# Reading an antibody interface with a bacterial YbaB/EbfC protein

The target, a bacterial nucleoid-associated protein of the YbaB/EbfC family: MPKMFDLVKQAMQMKREAGKIQQELVSHTYKATSADEKVEAVVNGKMEIVSLKISPDAFTSVSPEKLERNIKDTINEAIGKAQKSLSEIMKSRMPDLPI

The starting antibody Fv, heavy and light variable domains: VH: EVQLVESGGGLVQPGGSLRLSCATSGFTFSKSLMSWVRQPPGKALEWLGFIRNKENDETTEYSASVKGRFSISRDNSQSILYLQMNTLRAEDSATYYCARFSEKAGSPAYWGQGTSVTVSS VL: DIVMTQSPSSLAVSAGEKVTMSCKSSQSLYISIVSKNFLAWYQQKPGQSPKLLIYWASNRYSGVPDRFTGSGSGTDFTLTINGVQAEDLAVYYCKQDKRPMTFGGGTKLELK

The site on the target comprised helical residues Pro56, Asp57, Phe59, Thr60, Ser61, Pro64 and Lys66, strand residue Ile54, and loop residues Asp36, Lys38, Val62 and Ser63. Numbering runs sequentially along each chain, not by an antibody convention, and binder residues are labelled heavy or light.

All structures and binding changes here were computed, not measured. Each design was built on and compared with the parent, the best design up to that point.

## 1. Heavy L33S + heavy R52G

Heavy L33S + heavy R52G left the binder's predicted hold on the target far looser than the parent's. Heavy Leu33, in CDR-H1, had rested against target Thr60 and Ser61. Heavy Arg52, in CDR-H2, had hydrogen-bonded to the Thr60 backbone and lain along Ser61, Val62 and Ser63. The variant could not be placed reliably, plausibly because serine and glycine were too small to cover that stretch.

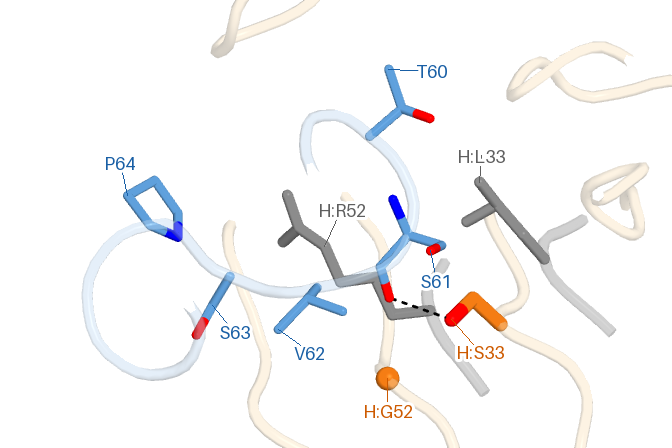
Heavy L33S + heavy R52G beside target Thr60 to Pro64, with old side chains gray, new ones orange and target residues blue. Dashes in these pictures mark polar contacts in a single prediction; the discussion ignores those that don't recur across predictions.

## 2. Heavy F101Y + light I31R

Compared with the parent, the binder carrying heavy F101Y + light I31R showed a gain in predicted affinity. In CDR-H3, tyrosine kept phenylalanine's contact with target Thr60. In CDR-L1, isoleucine had only grazed target Phe59, whereas arginine packed against it, as a long, flat-tipped side chain can on an aromatic ring. Light Met101 also gained contact with Thr60. Neither replacement could be credited alone, and both were carried forward in the new parent.

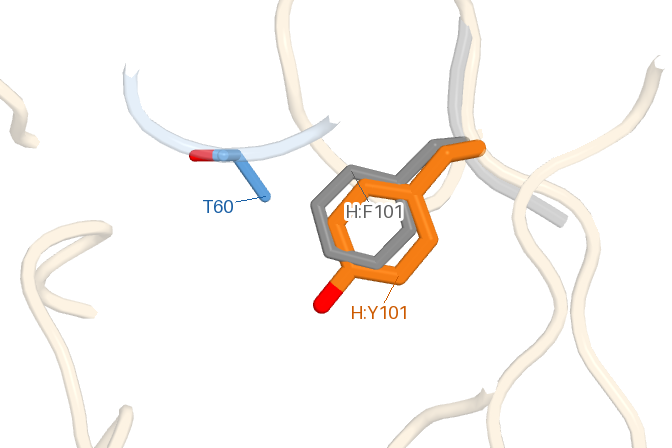
Heavy F101Y beside target Thr60.

## 3. Heavy R52G + light K36R

The heavy R52G + light K36R variant was expected to bind far less tightly than the parent, and no dependable pose emerged. Light Lys36, in CDR-L1, had leaned on target Pro56, and arginine preserved its charge and long stem. Glycine, however, had no side chain to bond to the target's Thr60 backbone or cover Val62 and Ser63. Loss of heavy Arg52, shared with design 1, was the likelier cause.

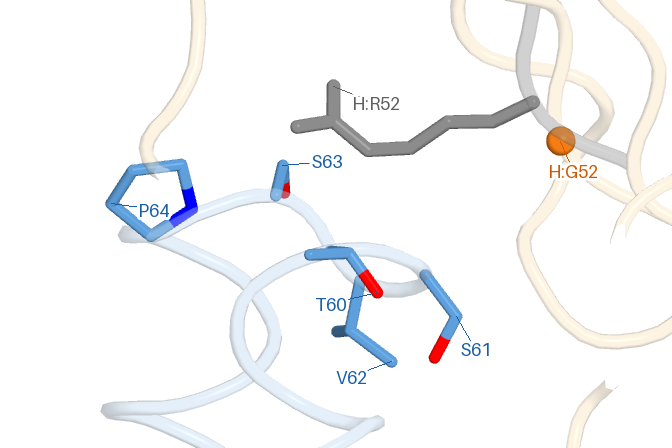
Heavy R52G beside target Thr60 to Pro64.

## 4. Heavy E103S + light K36D

On this prediction, heavy E103S + light K36D made binding far weaker. Heavy Glu103, in CDR-H3, had formed a salt bridge with target Lys38 while sitting near the like-charged Asp57. Serine lost the bridge and only brushed Asp57. Light Asp36, shorter than lysine and opposite in charge, no longer held target Pro56 or any other steady partner. Either loss could have outweighed the relief from repulsion.

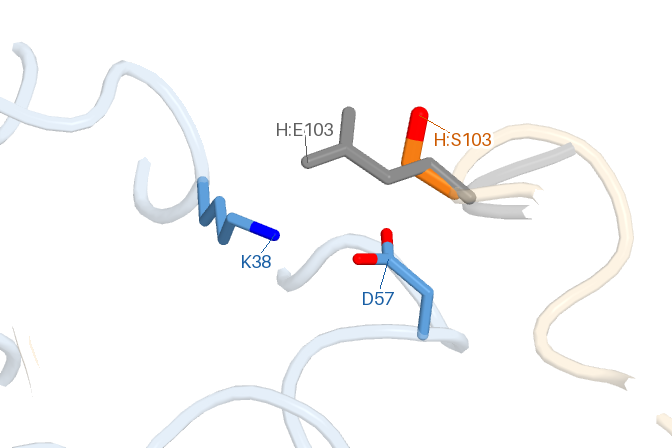
Heavy E103S with target Lys38 and Asp57.

## 5. Heavy Y101F + light K36I

Heavy Y101F + light K36I left the modelled hold about as it was, so the parent stayed. Heavy Phe101 made only glancing contact with target Thr60, while light Ile36 packed on target Pro56 as lysine had. This suggested that light position 36 needed a hydrocarbon surface more than a positive charge, which also fitted the aspartate result.

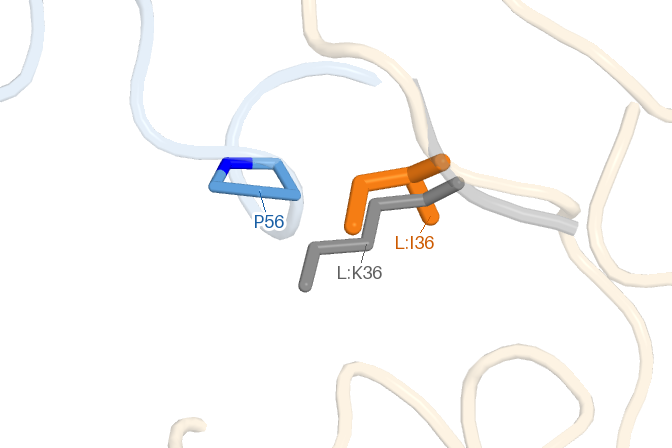
Light K36I beside target Pro56.

## 6. Heavy Y101F + light D97L

The binder carrying heavy Y101F + light D97L showed essentially no change in computed affinity, and was not kept. Heavy Phe101 again only skimmed target Thr60. At light position 97, in CDR-L3, leucine touched Thr60 as faintly as aspartate had. Together with design 5, this implied that the tyrosine hydroxyl was dispensable, although a partner replacement could have masked a small effect.

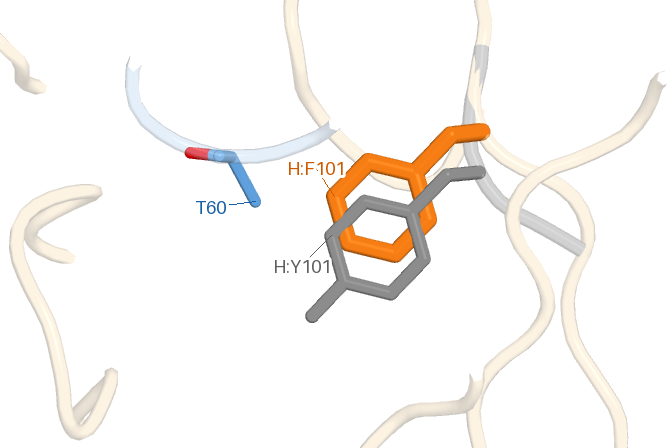
Heavy Y101F beside target Thr60.

## 7. Heavy R52Q + heavy E103Y

The heavy R52Q + heavy E103Y variant was predicted to bind far less tightly, and its placement was too uncertain to read new contacts. Glutamine can donate hydrogen bonds but may have lacked arginine's reach to the target's Thr60 backbone. Tyrosine could not reproduce glutamate's salt bridge with target Lys38. With both interactions at stake, the cost could not be apportioned.

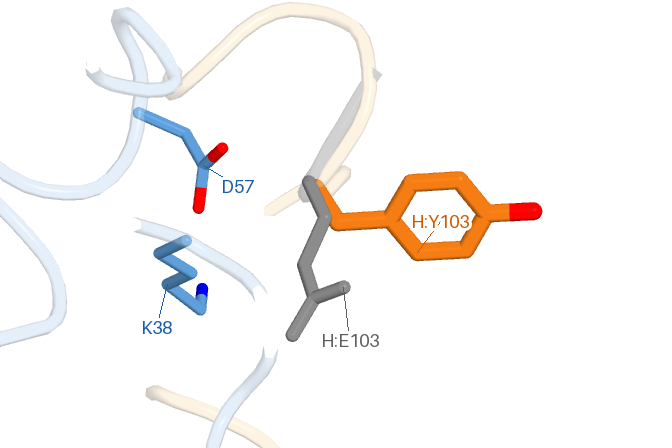
Heavy E103Y laid onto the parent's pose, with target Lys38 and Asp57.

## 8. Heavy R52K + heavy Y101R

In the model, heavy R52K + heavy Y101R made binding far weaker and left no trustworthy pose. Lysine kept the charge at heavy position 52 but lacked the flat guanidinium group with which arginine can both bond and pack. Heavy Arg101 replaced the ring beside target Thr60 with a flexible, charged chain. Positive charge at position 52 may not have been enough, though the second replacement clouded that inference.

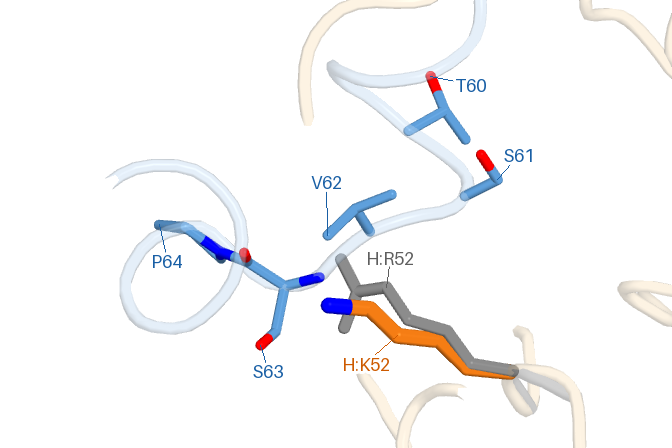
Heavy R52K laid onto the parent's pose, with target Thr60 to Pro64.

## 9. Heavy F50Y + heavy N56L

Heavy F50Y + heavy N56L, both in CDR-H2, left the predicted hold far looser, with no settled pose. Heavy Phe50 had packed against target Thr60, where an added hydroxyl may have lacked room or a partner. Heavy Asn56 had hydrogen-bonded to the backbone of target Ser61, which a leucine side chain cannot do. Either change could have been responsible.

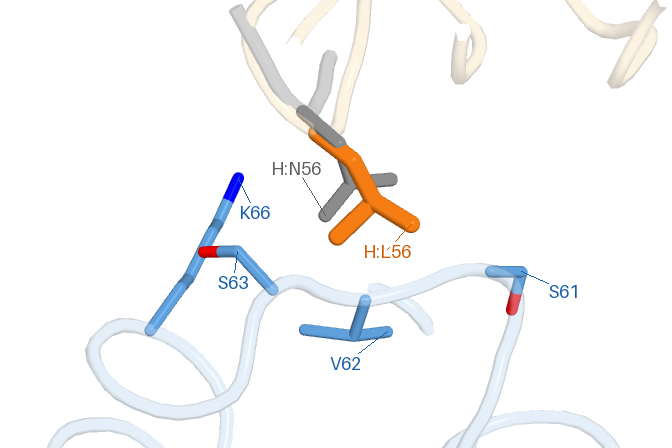
Heavy N56L laid onto the parent's pose, with target Ser61, Val62, Ser63 and Lys66.

## 10. Heavy L33S + heavy R52N

Relative to the parent, the binder carrying heavy L33S + heavy R52N showed a large loss of predicted affinity and could not be positioned with confidence. Serine offered less surface than leucine to target Thr60, and asparagine was probably too short to span Thr60 to Ser63. Glycine, glutamine, lysine and asparagine at heavy position 52 had now all accompanied large losses, though never as lone replacements.

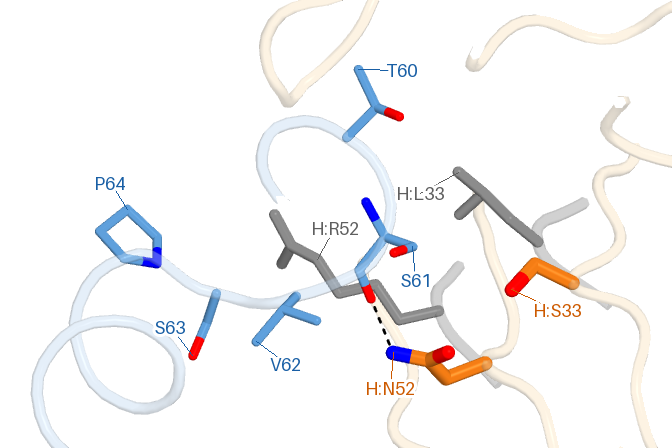
Heavy L33S + heavy R52N beside target Thr60 to Pro64.

## 11. Heavy L33I + heavy Y101P

The heavy L33I + heavy Y101P variant was expected to bind far less tightly than the parent. Heavy Ile33 still packed against target Thr60, but heavy Pro101 had no lasting target contact. Heavy Glu103 also lost its salt bridge to target Lys38 and its proximity to Asp57, suggesting that proline's constrained backbone had reshaped CDR-H3. A new hydrogen bond from heavy Asn56 to the target's Ser63 backbone did not compensate.

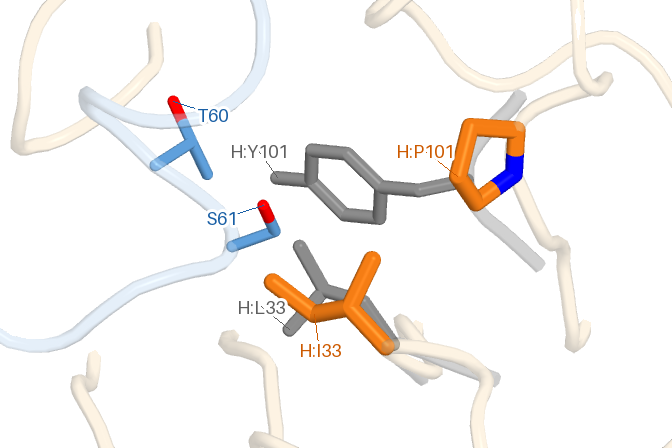
Heavy L33I + heavy Y101P with target Thr60 and Ser61.

## 12. Heavy P108L + light D97N

On this prediction, heavy P108L + light D97N made binding stronger, and the pair entered the new parent. Heavy position 108, in CDR-H3, had no steady target contact before or after. Light Asn97 hydrogen-bonded through its backbone to target Thr60, which aspartate had only grazed. Heavy Tyr101 and Glu103 gained packing on target Asp57, while light Met101 left Thr60. Removing proline may have let the loop settle differently, but neither replacement was tested alone.

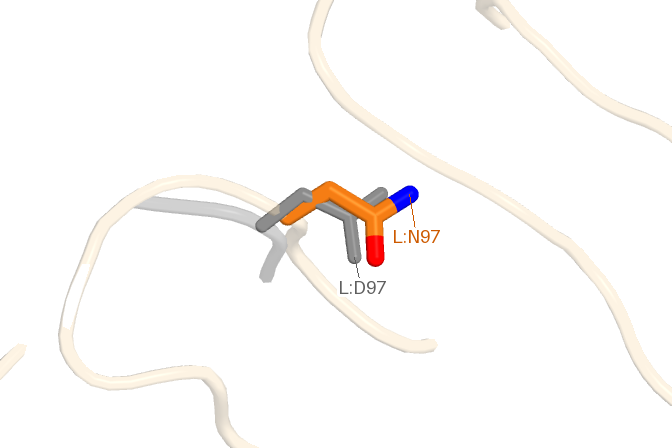
Light D97N, with no target residue near enough to be drawn.

## 13. Light R31L + light I33L

Light R31L + light I33L left the computed hold roughly unchanged, and the parent was retained. Light Leu31 packed on target Phe59 as arginine had, suggesting that this contact did not require a charge. At light position 33, also in CDR-L1, leucine met target Ile54 instead of Phe59, exchanging one hydrophobic partner for another. Heavy Asn56 gained a hydrogen bond to the target's Ser63 backbone without evident net benefit.

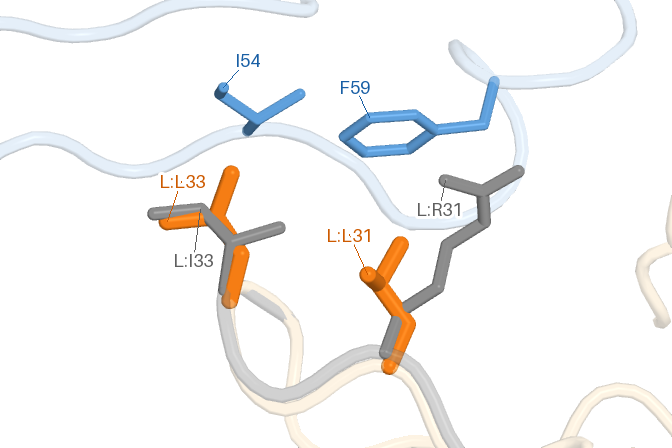
Light R31L + light I33L with target Ile54 and Phe59.

## 14. Heavy E55R + heavy Y101S

The binder carrying heavy E55R + heavy Y101S showed a loss of predicted affinity. Heavy Glu55, in CDR-H2, had sat near the like-charged target Asp36; arginine packed against that residue and kept the main-chain hydrogen bond to target Lys66. Heavy Ser101, however, gave up tyrosine's packing on target Asp57 and Thr60. Heavy Leu33 slid from Thr60 to Ser61, while light Arg99 gained contact with Thr60. Losing the ring plausibly outweighed any benefit from the charge reversal.

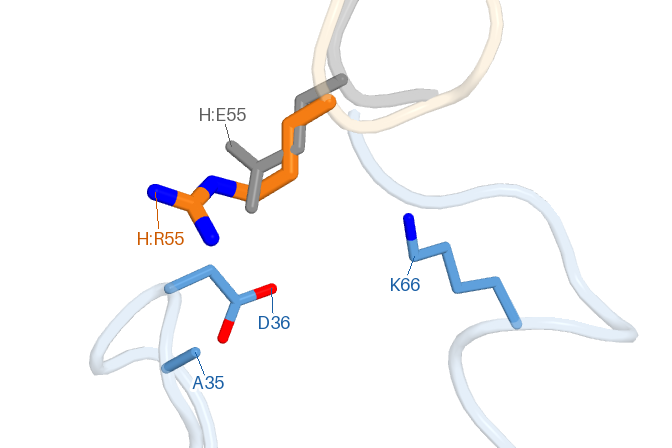
Heavy E55R with target Ala35, Asp36 and Lys66.

## 15. Heavy N56Y + light W56L

The heavy N56Y + light W56L variant was predicted to bind less tightly than the parent. Heavy Tyr56 traded asparagine's bond to the target's Ser61 backbone for one to Asp36, and packed against Asp36, Ser61, Val62 and Lys66. Heavy Tyr101 gained a bond to the target's Asp57 backbone. In CDR-L2, light Leu56 still met target Pro56, though with a smaller side chain than tryptophan. Meanwhile, light Val34 left Pro56 and light Arg99 lost its bond to the target's Phe59 backbone. These light-chain losses may have outweighed the added heavy-chain contacts.

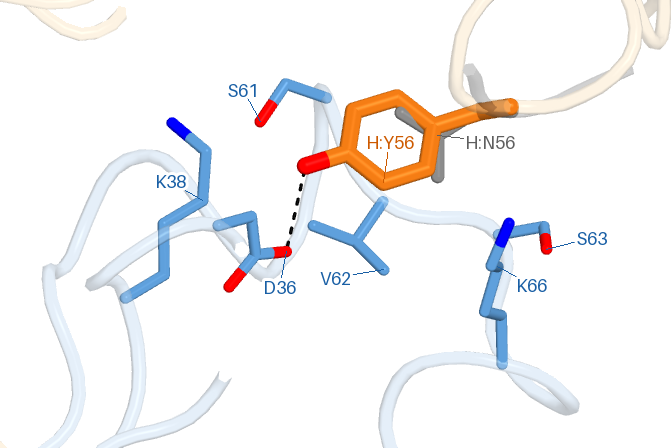
Heavy N56Y with target Asp36, Lys38, Ser61, Val62, Ser63 and Lys66.

## The best design and what this target wanted

Design 12 was the best overall, carrying heavy F101Y + heavy P108L + light I31R + light D97N. Its predicted binding was far stronger than that of the starting antibody, and its modelled interface was moderately confident.

Its sequence: VH: EVQLVESGGGLVQPGGSLRLSCATSGFTFSKSLMSWVRQPPGKALEWLGFIRNKENDETTEYSASVKGRFSISRDNSQSILYLQMNTLRAEDSATYYCARYSEKAGSLAYWGQGTSVTVSS VL: DIVMTQSPSSLAVSAGEKVTMSCKSSQSLYRSIVSKNFLAWYQQKPGQSPKLLIYWASNRYSGVPDRFTGSGSGTDFTLTINGVQAEDLAVYYCKQNKRPMTFGGGTKLELK

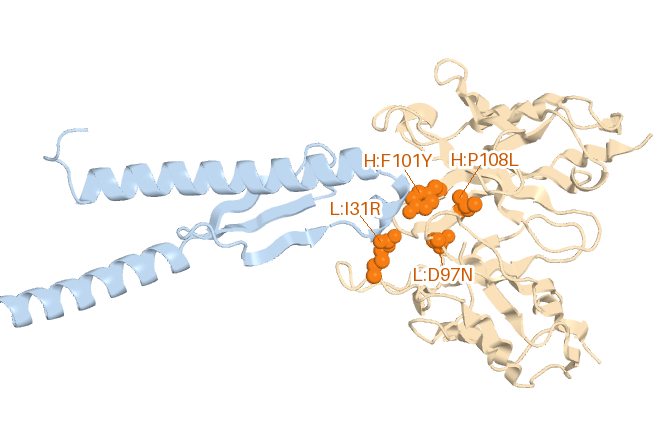
The whole final complex, with the target pale blue, the binder pale orange and side chains that differ from the start as orange spheres.

Because replacements came in pairs, each preference remained an inference. The predictions favored enclosing target Thr60 with hydrophobic heavy Leu33 and Phe50 and an aromatic ring at heavy position 101. They also favored keeping hydrogen bonds to the target backbone: heavy Arg52 to Thr60, heavy Asn56 to Ser61 and light Arg99 to Phe59. Heavy Glu103 supplied the negative charge opposite target Lys38.

The target's Ile54, Pro56 and Phe59 patch suited hydrocarbon and aromatic surfaces, provided by light positions 31, 33, 34, 36, 38 and 56. Positive charge appeared optional at light positions 31 and 36. The best design paired light Asn97, bonded to target Thr60 through its backbone, with leucine in place of proline at heavy position 108.

The predictions argued most consistently against replacing heavy Arg52. They also discouraged losing the ring at heavy position 101, breaking the salt bridge to target Lys38, placing aspartate at light position 36, and adding contacts on one side of the site at the expense of the other.